# Side-chain swaps in a nanobody against a phage XkdN-like protein

The target is a phage XkdN-like protein from Clostridium.

Target sequence: MQLTIENLLESKGIIEGETGVKTTNLGIKRLGGEITIQSLDPKKLEQILKEANSGKSTLELNKKIIYMSVIDPNLKDNELLKGYGCKNNPYEIVEKIFTITEIGIIADKIAKLNGLDDVKNLEDFVVEIKN

Starting nanobody (VHH), numbered sequentially along the chain: QLQLVESGGGLVQAGGSLRLSCTASGSSRPMGWFRQGPGKEREFVAYITASGSNTYYADSVKGRFTISRDNAKNTLYLQMNSLKSEDTAVYYCAAITTSNYFLFDVWGKGTRVTVSS

Computed backbone of the complex, before any changes:
């Protein structure tokens, strides 16, 4: 069946979900709660990929990625940053809250949310139709 | 040990096209192209996942450049169309061999592209 303008309009919610900002929740066992991460928009992703060759440490890059991606709890909250002494260097909040191991895992989940490790078979999404 | 060898650079007139190739010695992994123009810092050009299922481009090249790969030949490509003088640079093939999918840790020696007006 050929896709129509009507089908695309009826599928708007699905289409926007697949092409818009993606979010997911991650459980942090040590802290007994969840955080919500979102995919990086194309410009932030380009910025991070550009910085990949700048000689920054993996930890410093991951702190920035997590700071930009976590939307709940709000890591940019002024009382939180003040409480941890991070107002002048807000990326440090990430290392104050999360262990090195957790930082690595969260950054990996953000990369996966952005599709950077996608090795899926293309036929799972688009197939040639023979008559 | 993964090694990356670029080829296909050269002199081309503005508005022209050029295709870069990069042969990799090893298994499939995420790869990309970067470039460094005269007096400039190295900048991101394009990214492709290990399977080739997803690609990402810098804003400056979207619609003009296409990254692709042939995993049977272990070869990465960059098709460059509608070339402009600001595309003049040494182009580097790069790969990610670790679990950090943002950090390119293996680099080729580069191939020079010069776009004349």
């Amino acid at each position: 069946m050929q896709l129509t303008i009507e089908n695309l309009l009826e599928s708007k919610g699905i289409i926007e979900g697949e092409t818009g900002v993606k979010t997911t929740n991650l459980g942090i066992k040590r802290l007994g709660g969840e955080i919500t991460i979102q995919s990086l928009d194309p410009k932030k992703l380009e910025q991070i990929l550009k910085e990949a060759n700048s000689g920054k440490s993996t930890l410093e890059l991951n702190k920035k990625i997590i700071y930009m991606s976590v939307i709940d709890p709000n890591l940019k909250d002024n009382e939180l940053l003040k409480g941890y002494g991070c107002k002048n260097n807000p990326y440090e909040i990430v290392e104050k809250i999360f262990t090195i191991t957790e930082i690595g895992i969260i950054a990996d989940k953000i990369a996966k949310l952005n599709g950077l490790d996608d090795v899926k078979n293309l036929e799972d999404f688009v197939v040639e139709i023979k008559n | 040990q993964l090694q990356l060898v670029e080829s296909g650079g050269g002199l081309v007139q503005a508005g022209g096209s050029l295709r870069l190739s990069c042969t990799a010695s090893g298994s499939s992994r995420p790869m990309g192209w970067f470039r460094q123009g005269p007096g400039k810092e190295r900048e991101f050009v394009a990214y492709i996942t290990a399977s080739g299922s997803n690609t990402y481009y810098a804003d400056s090249v979207k619609g003009r450049f296409t990254i692709s790969r042939d995993n049977a030949k272990n070869t990465l490509y960059l098709q460059m169309n509608s070339l402009k003088s600001e595309d003049t640079a040494v182009y580097y093939c790069a790969a990610i061999t670790t679990s950090n999918y943002f950090l390119f840790d293996v680099w080729g020696k580069g191939t020079r592209v010069t776009v004349s007006s």

All structures and changes in binding described here are computed from predicted interfaces, and none is measured.

## Phe102 to Glu

Swapping the binder's Phe102 to Glu sends computed binding down sharply. In the starting design, which is our first reference, the ring sits among the target's Leu40, Leu45, Ile48, Ile65, Ala111 and Leu116. The candidate cannot be placed reliably on the target, so its contacts are unknown. The likely trouble is that a carboxylate would have to shed its water to enter a hydrophobic pocket that offers little in return.

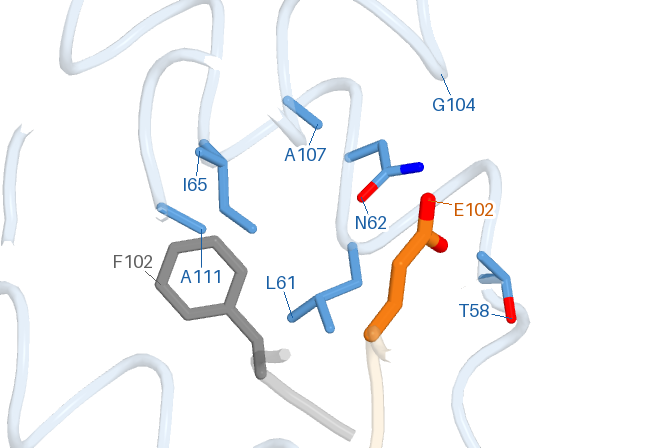
Phe102 to Glu laid onto the earlier design's pose, with the old side chain gray, the new one orange and target residues, including Leu61, Ile65 and Ala111, blue. Only one of the repeated predictions is pictured each time, with dashes for its possible hydrogen bonds; the text goes by what most predictions agree on, which may be fewer bonds.

## Ser53 to Thr

With the binder's Ser53 changed to Thr, computed binding stays about level. The serine hydrogen-bonds to both the backbone and the side chain of the target's Asp118, whereas the threonine only grazes the target's Leu122. Losing those bonds costs surprisingly little in this background, and the contacts do not show why. The reference keeps serine.

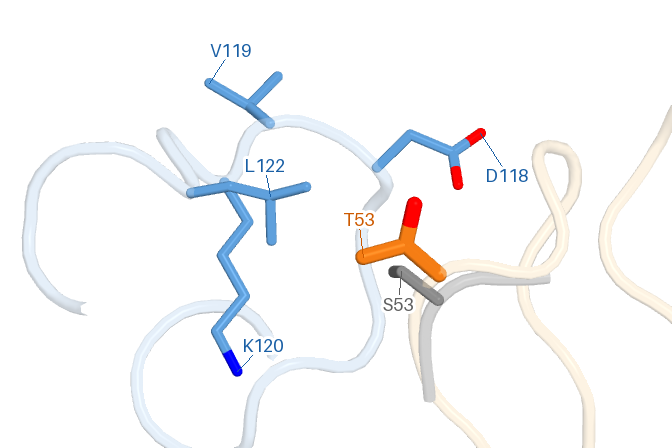
Ser53 to Thr, beside the target's Asp118, Val119, Lys120 and Leu122.

## Asn100 to His

Computed binding goes far down when the binder's Asn100 becomes His. The asparagine makes only glancing contact with the target's Thr58 and Asn62, and the candidate has no dependable bound arrangement. Such light contact does not explain so large a loss. Perhaps the ring is too bulky here, or the asparagine helps shape the binder loop that carries Tyr101 and Phe102.

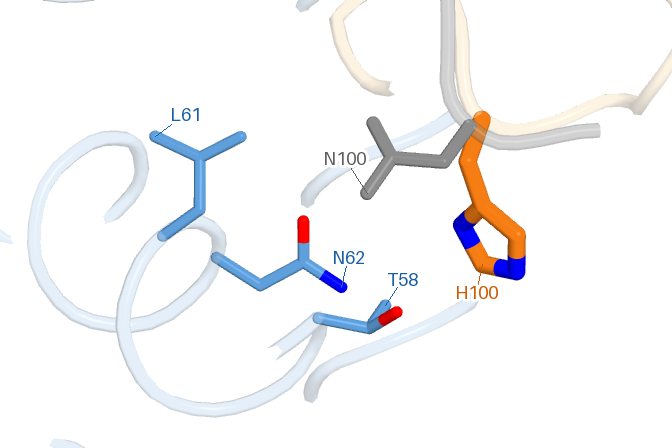
Asn100 to His, near the target's Thr58, Leu61 and Asn62.

## Phe102 to Val

This candidate changes the binder's Phe102 to Val, and computed binding drops steeply. Where phenylalanine reaches in among the target's Leu45, Ile48, Ile65 and their neighbours, valine leaves the placement of the nanobody uncertain. Taken with the glutamate result, this suggests that being hydrophobic is not enough, and that the pocket also needs the reach and volume of the ring.

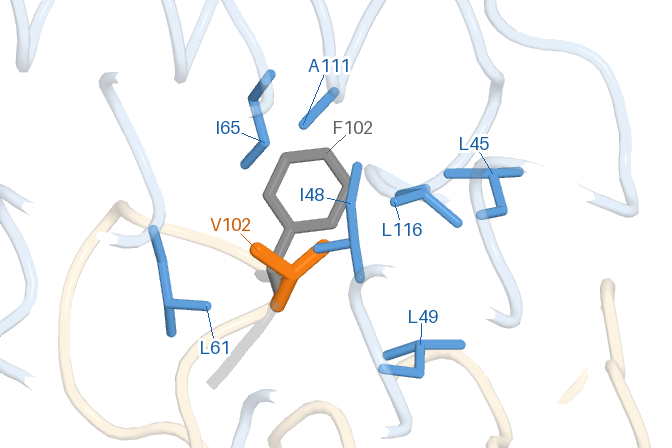
Phe102 to Val, among the target's Leu45, Ile48, Leu49, Ile65 and Leu116.

## Tyr47 to Arg

Taking the binder's Tyr47 to Arg brings computed binding down a long way. The tyrosine lies against the target's Leu49 and Leu116 and hydrogen-bonds to the Leu116 backbone. No trustworthy complex emerges with arginine. Although it can donate hydrogen bonds, its charged tip is probably a poor substitute for an aromatic face between leucines.

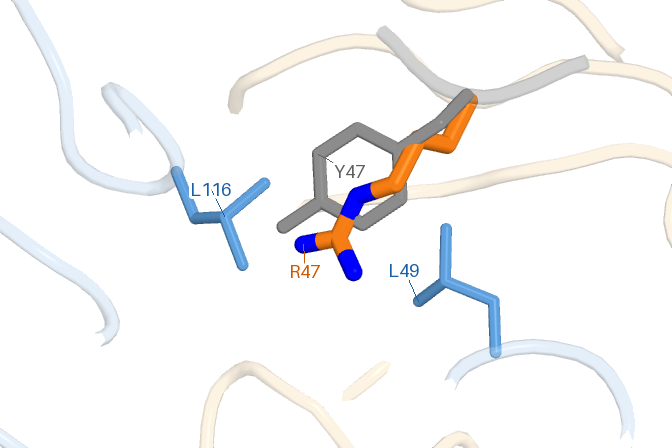
Tyr47 to Arg, with the target's Leu49 and Leu116.

## Tyr101 to Phe

Computed binding goes down with the swap of the binder's Tyr101 to Phe. In the reference, the tyrosine rests on the target's Ala111, Leu116 and Asp117, while the candidate's docking is too uncertain to read. Since only the hydroxyl is removed, a polar tip seems useful at this spot, where hydrophobic surface meets an acidic loop.

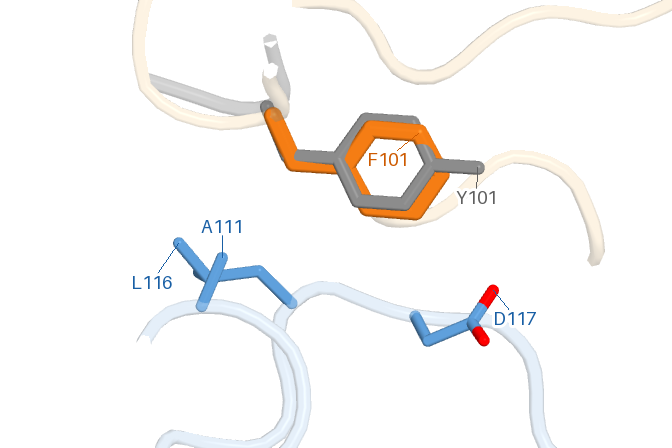
Tyr101 to Phe, beside the target's Ala111, Leu116 and Asp117.

## Tyr101 to Arg

Changing the binder's Tyr101 to Arg also lowers computed binding. Arginine could in principle pair with the target's Asp117, but the prediction offers no reliable complex in which to look for that. Presumably a flexible, charged chain cannot replace the packing of the ring against the target's Ala111 and Leu116.

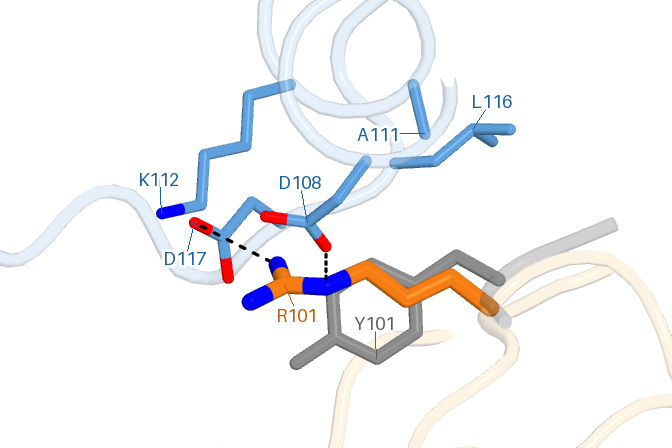
Tyr101 to Arg, with the target's Asp108, Ala111, Lys112, Leu116 and Asp117.

## Leu103 to Gln

When the binder's Leu103 becomes Gln, computed binding goes up. The leucine merely brushes the target's Ala52 and Thr58. Glutamine hydrogen-bonds to the target backbone at Ala52 and Lys56 and to the Thr58 side chain, while fitting against Ala52, Thr58 and Leu61.

Here a target helix gives way to a loop, the kind of place where backbone groups are free to pair with an amide. The new bonds apparently outweigh what is lost elsewhere: the contact of the binder's Phe44 with the target's Lys50, and the bond from the binder's Ser53 to the target's Asp118 side chain. This candidate becomes the reference.

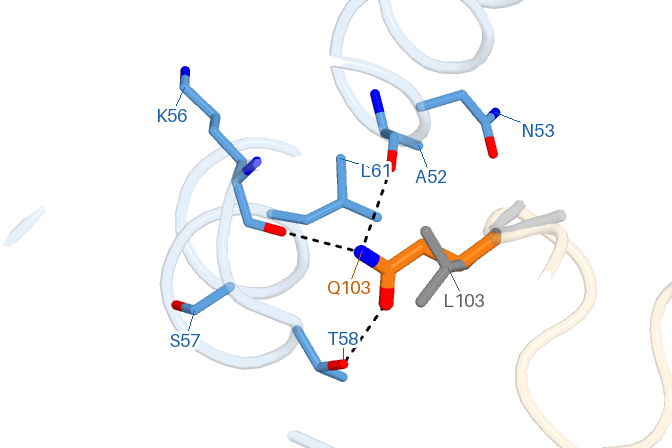
Leu103 to Gln, among the target's Ala52, Lys56, Thr58 and Leu61.

## Tyr101 to Gly

On the reference carrying Gln103, swapping the binder's Tyr101 to Gly drives computed binding far down. Glycine has no side chain to lay over the target's Ala111, Leu116 and Asp117, and the candidate finds no convincing position. Extra backbone freedom may also unsettle the binder's neighbouring Phe102, which could help explain a larger loss than with Phe or Arg.

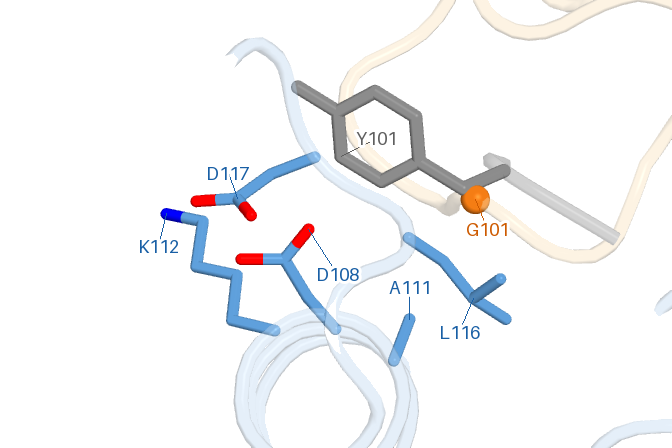
Tyr101 to Gly, near the target's Ala111, Lys112, Leu116 and Asp117.

## Ser51 to Ala

The swap of the binder's Ser51 to Ala raises computed binding. In the current reference, the serine hydrogen-bonds to the target's Asp118 through both backbone and hydroxyl, and touches the target's Lys120. Alanine keeps the backbone bond and settles against Asp118 itself.

Around it, the binder's Ala50 and Ser53 gain backbone hydrogen bonds to that aspartate, so the benefit may come from the whole loop closing around it more neatly. Further off, the binder's Phe44 gains contact with the target's Glu46, and its Tyr47 loses the bond to the target's Leu116 backbone. Ala51 joins Gln103 in the reference.

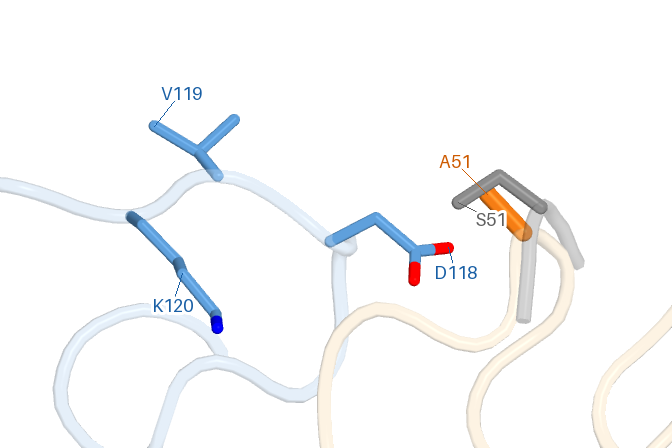
Ser51 to Ala, beside the target's Asp118, Val119 and Lys120.

## Ser53 to Gln

Computed binding falls when the binder's Ser53 is changed to Gln. In this reference, the serine bonds to the target's Asp118 through both its backbone and its hydroxyl. Glutamine retains the backbone bond, but its side chain reaches on to the target's Val119, packing there and bonding to the backbone.

The binder's Tyr47, Tyr101 and Gln103 gain hydrogen bonds, while its Tyr47 and Phe102 lose contact with the target's Leu49. The added bonds seem not to repay the loss of that packing and of the hydroxyl's hold on Asp118.

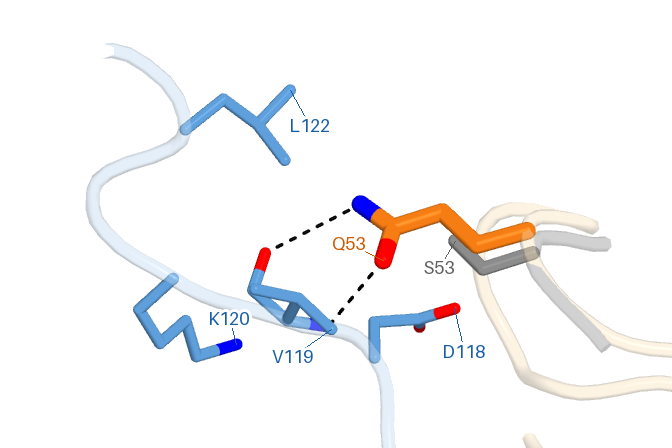
Ser53 to Gln, with the target's Asp118, Val119, Lys120 and Leu122.

## Tyr101 to Phe, alongside Ala51 and Gln103

Made on the updated reference, the binder's Tyr101 to Phe swap again takes computed binding down. This time the contacts can be read: the ring stays on the target's Leu116 and Asp117 but leaves Ala111. Some contacts form elsewhere, yet the binder's Tyr47 and Phe102 come away from the target's Leu49, and its Phe44 from the target's Glu46. The tyrosine shows no hydrogen bond in the reference, so its hydroxyl may matter through the way it seats the ring.

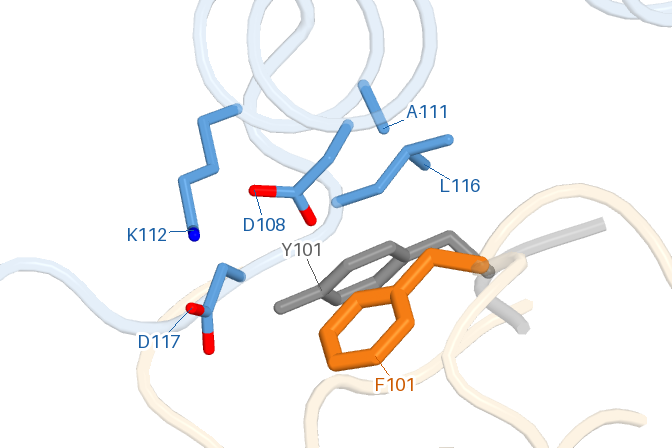
Tyr101 to Phe, among the target's Asp108, Ala111, Lys112, Leu116 and Asp117.

## Phe104 to Trp

A large fall in computed binding follows the swap of the binder's Phe104 to Trp. The phenylalanine leans on the target's Asn53 and hydrogen-bonds to it through its own backbone. With tryptophan, the prediction settles on no credible complex. The larger ring may not fit here, or may distort the loop that presents the binder's Phe102 and Gln103.

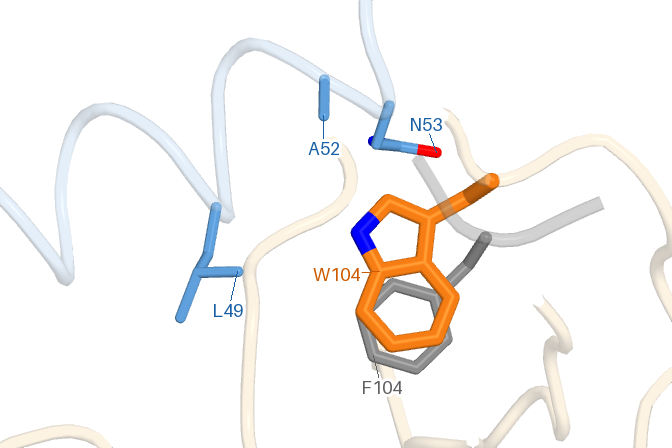
Phe104 to Trp, near the target's Leu49, Ala52 and Asn53.

## Ser53 to Asp

Changing the binder's Ser53 to Asp pushes computed binding down heavily. A hydroxyl that bonds to the target's Asp118 gives way to a carboxylate, and the candidate's position on the target becomes doubtful. Repulsion between the acids is the natural reading, and it fits the milder effects of the neutral Thr and Gln.

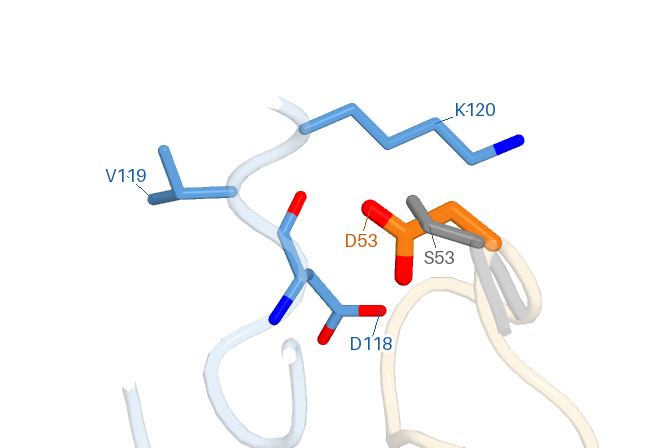
Ser53 to Asp laid onto the earlier design's pose, with the target's Asp118, Val119 and Lys120.

## Asn54 to Ser

With the binder's Asn54 swapped to Ser, computed binding goes up. The asparagine hydrogen-bonds to the backbone of the target's Gly115, while serine only skims the target's Asp118, so the local contacts do not account for the gain.

The explanation may lie with the binder's Tyr56, which gives up its bond to the target's Asn114 backbone and now lies against Pro42, Glu46 and Leu49 on the target helix. A shorter residue at position 54 perhaps permits that shift. Meanwhile the binder's Phe44 loses contact with the target's Glu46, and its Tyr47 with the target's Leu116. Ser54 is carried into the reference.

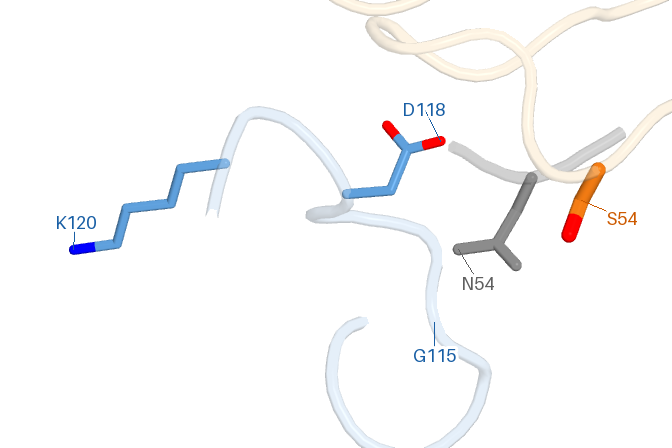
Asn54 to Ser, beside the target's Gly115, Asp118 and Lys120.

## Phe104 to Leu

Computed binding goes down sharply on changing the binder's Phe104 to Leu. The contacts offer no explanation: leucine keeps the backbone hydrogen bond to the target's Asn53 and adds packing against it, and the binder's Tyr56 gains contact with the target's Leu116. Since Trp also fares badly, the particular shape of phenylalanine may support the binder's own loop.

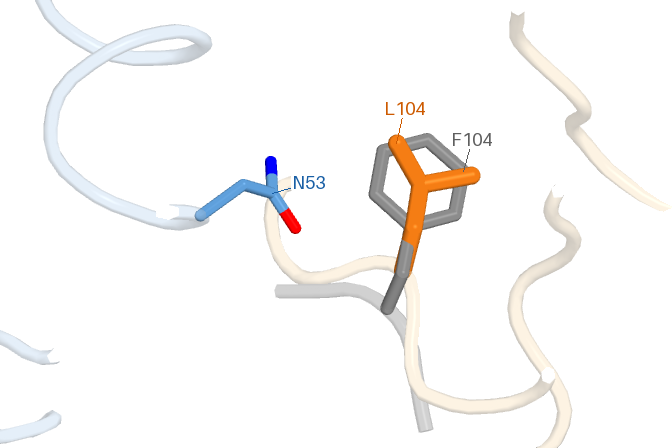
Phe104 to Leu, with the target's Asn53.

## The resulting nanobody

The best design carries Ser51 to Ala, Asn54 to Ser and Leu103 to Gln. Its computed binding is far above that of the starting nanobody, and its interface is predicted with confidence.

Final sequence: QLQLVESGGGLVQAGGSLRLSCTASGSSRPMGWFRQGPGKEREFVAYITAAGSSTYYADSVKGRFTISRDNAKNTLYLQMNSLKSEDTAVYYCAAITTSNYFQFDVWGKGTRVTVSS

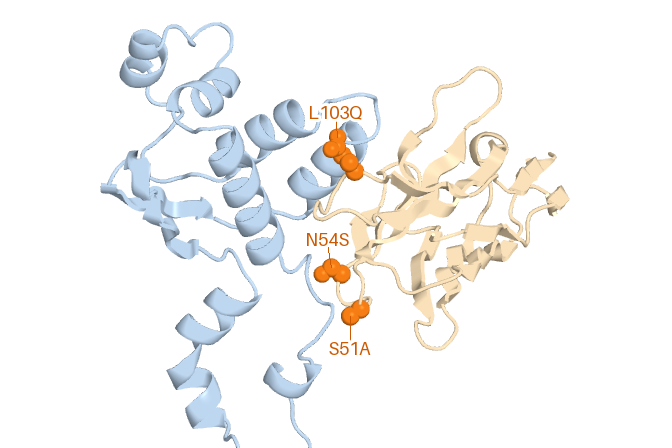
The whole final complex, with the target pale blue, the binder pale orange and the side chains that differ from the start as orange spheres.

## What this target wants from a binder

The predictions favor an aromatic core. The binder's Phe102 fills the pocket lined by the target's Leu45, Ile48, Leu49, Ile65, Ala111 and Leu116, and the binder's Tyr101 covers the edge toward the target's Asp117. The binder's Phe44, Tyr47 and Tyr56 gather around the target's Leu49, although of these only Tyr47 is tested by a swap.

Around that core, the predictions favor neutral side chains of the proper length. Gln at binder position 103 pairs with the target's Thr58 and the backbone at Ala52 and Lys56. Small residues in the binder's other contact loop, namely Ala51, Ser53 and Ser54, suit the target's Asp118, which is held largely by the binder backbone from positions 50 to 53.

The predictions argue against putting a charge in place of the rings at binder positions 47, 101 and 102, shrinking 101 or 102, removing the Tyr101 hydroxyl, or placing an acid or a long side chain at 53. They also favor keeping the binder's Asn100 and Phe104, where the swaps tried cost far more computed binding than their modest contacts would suggest.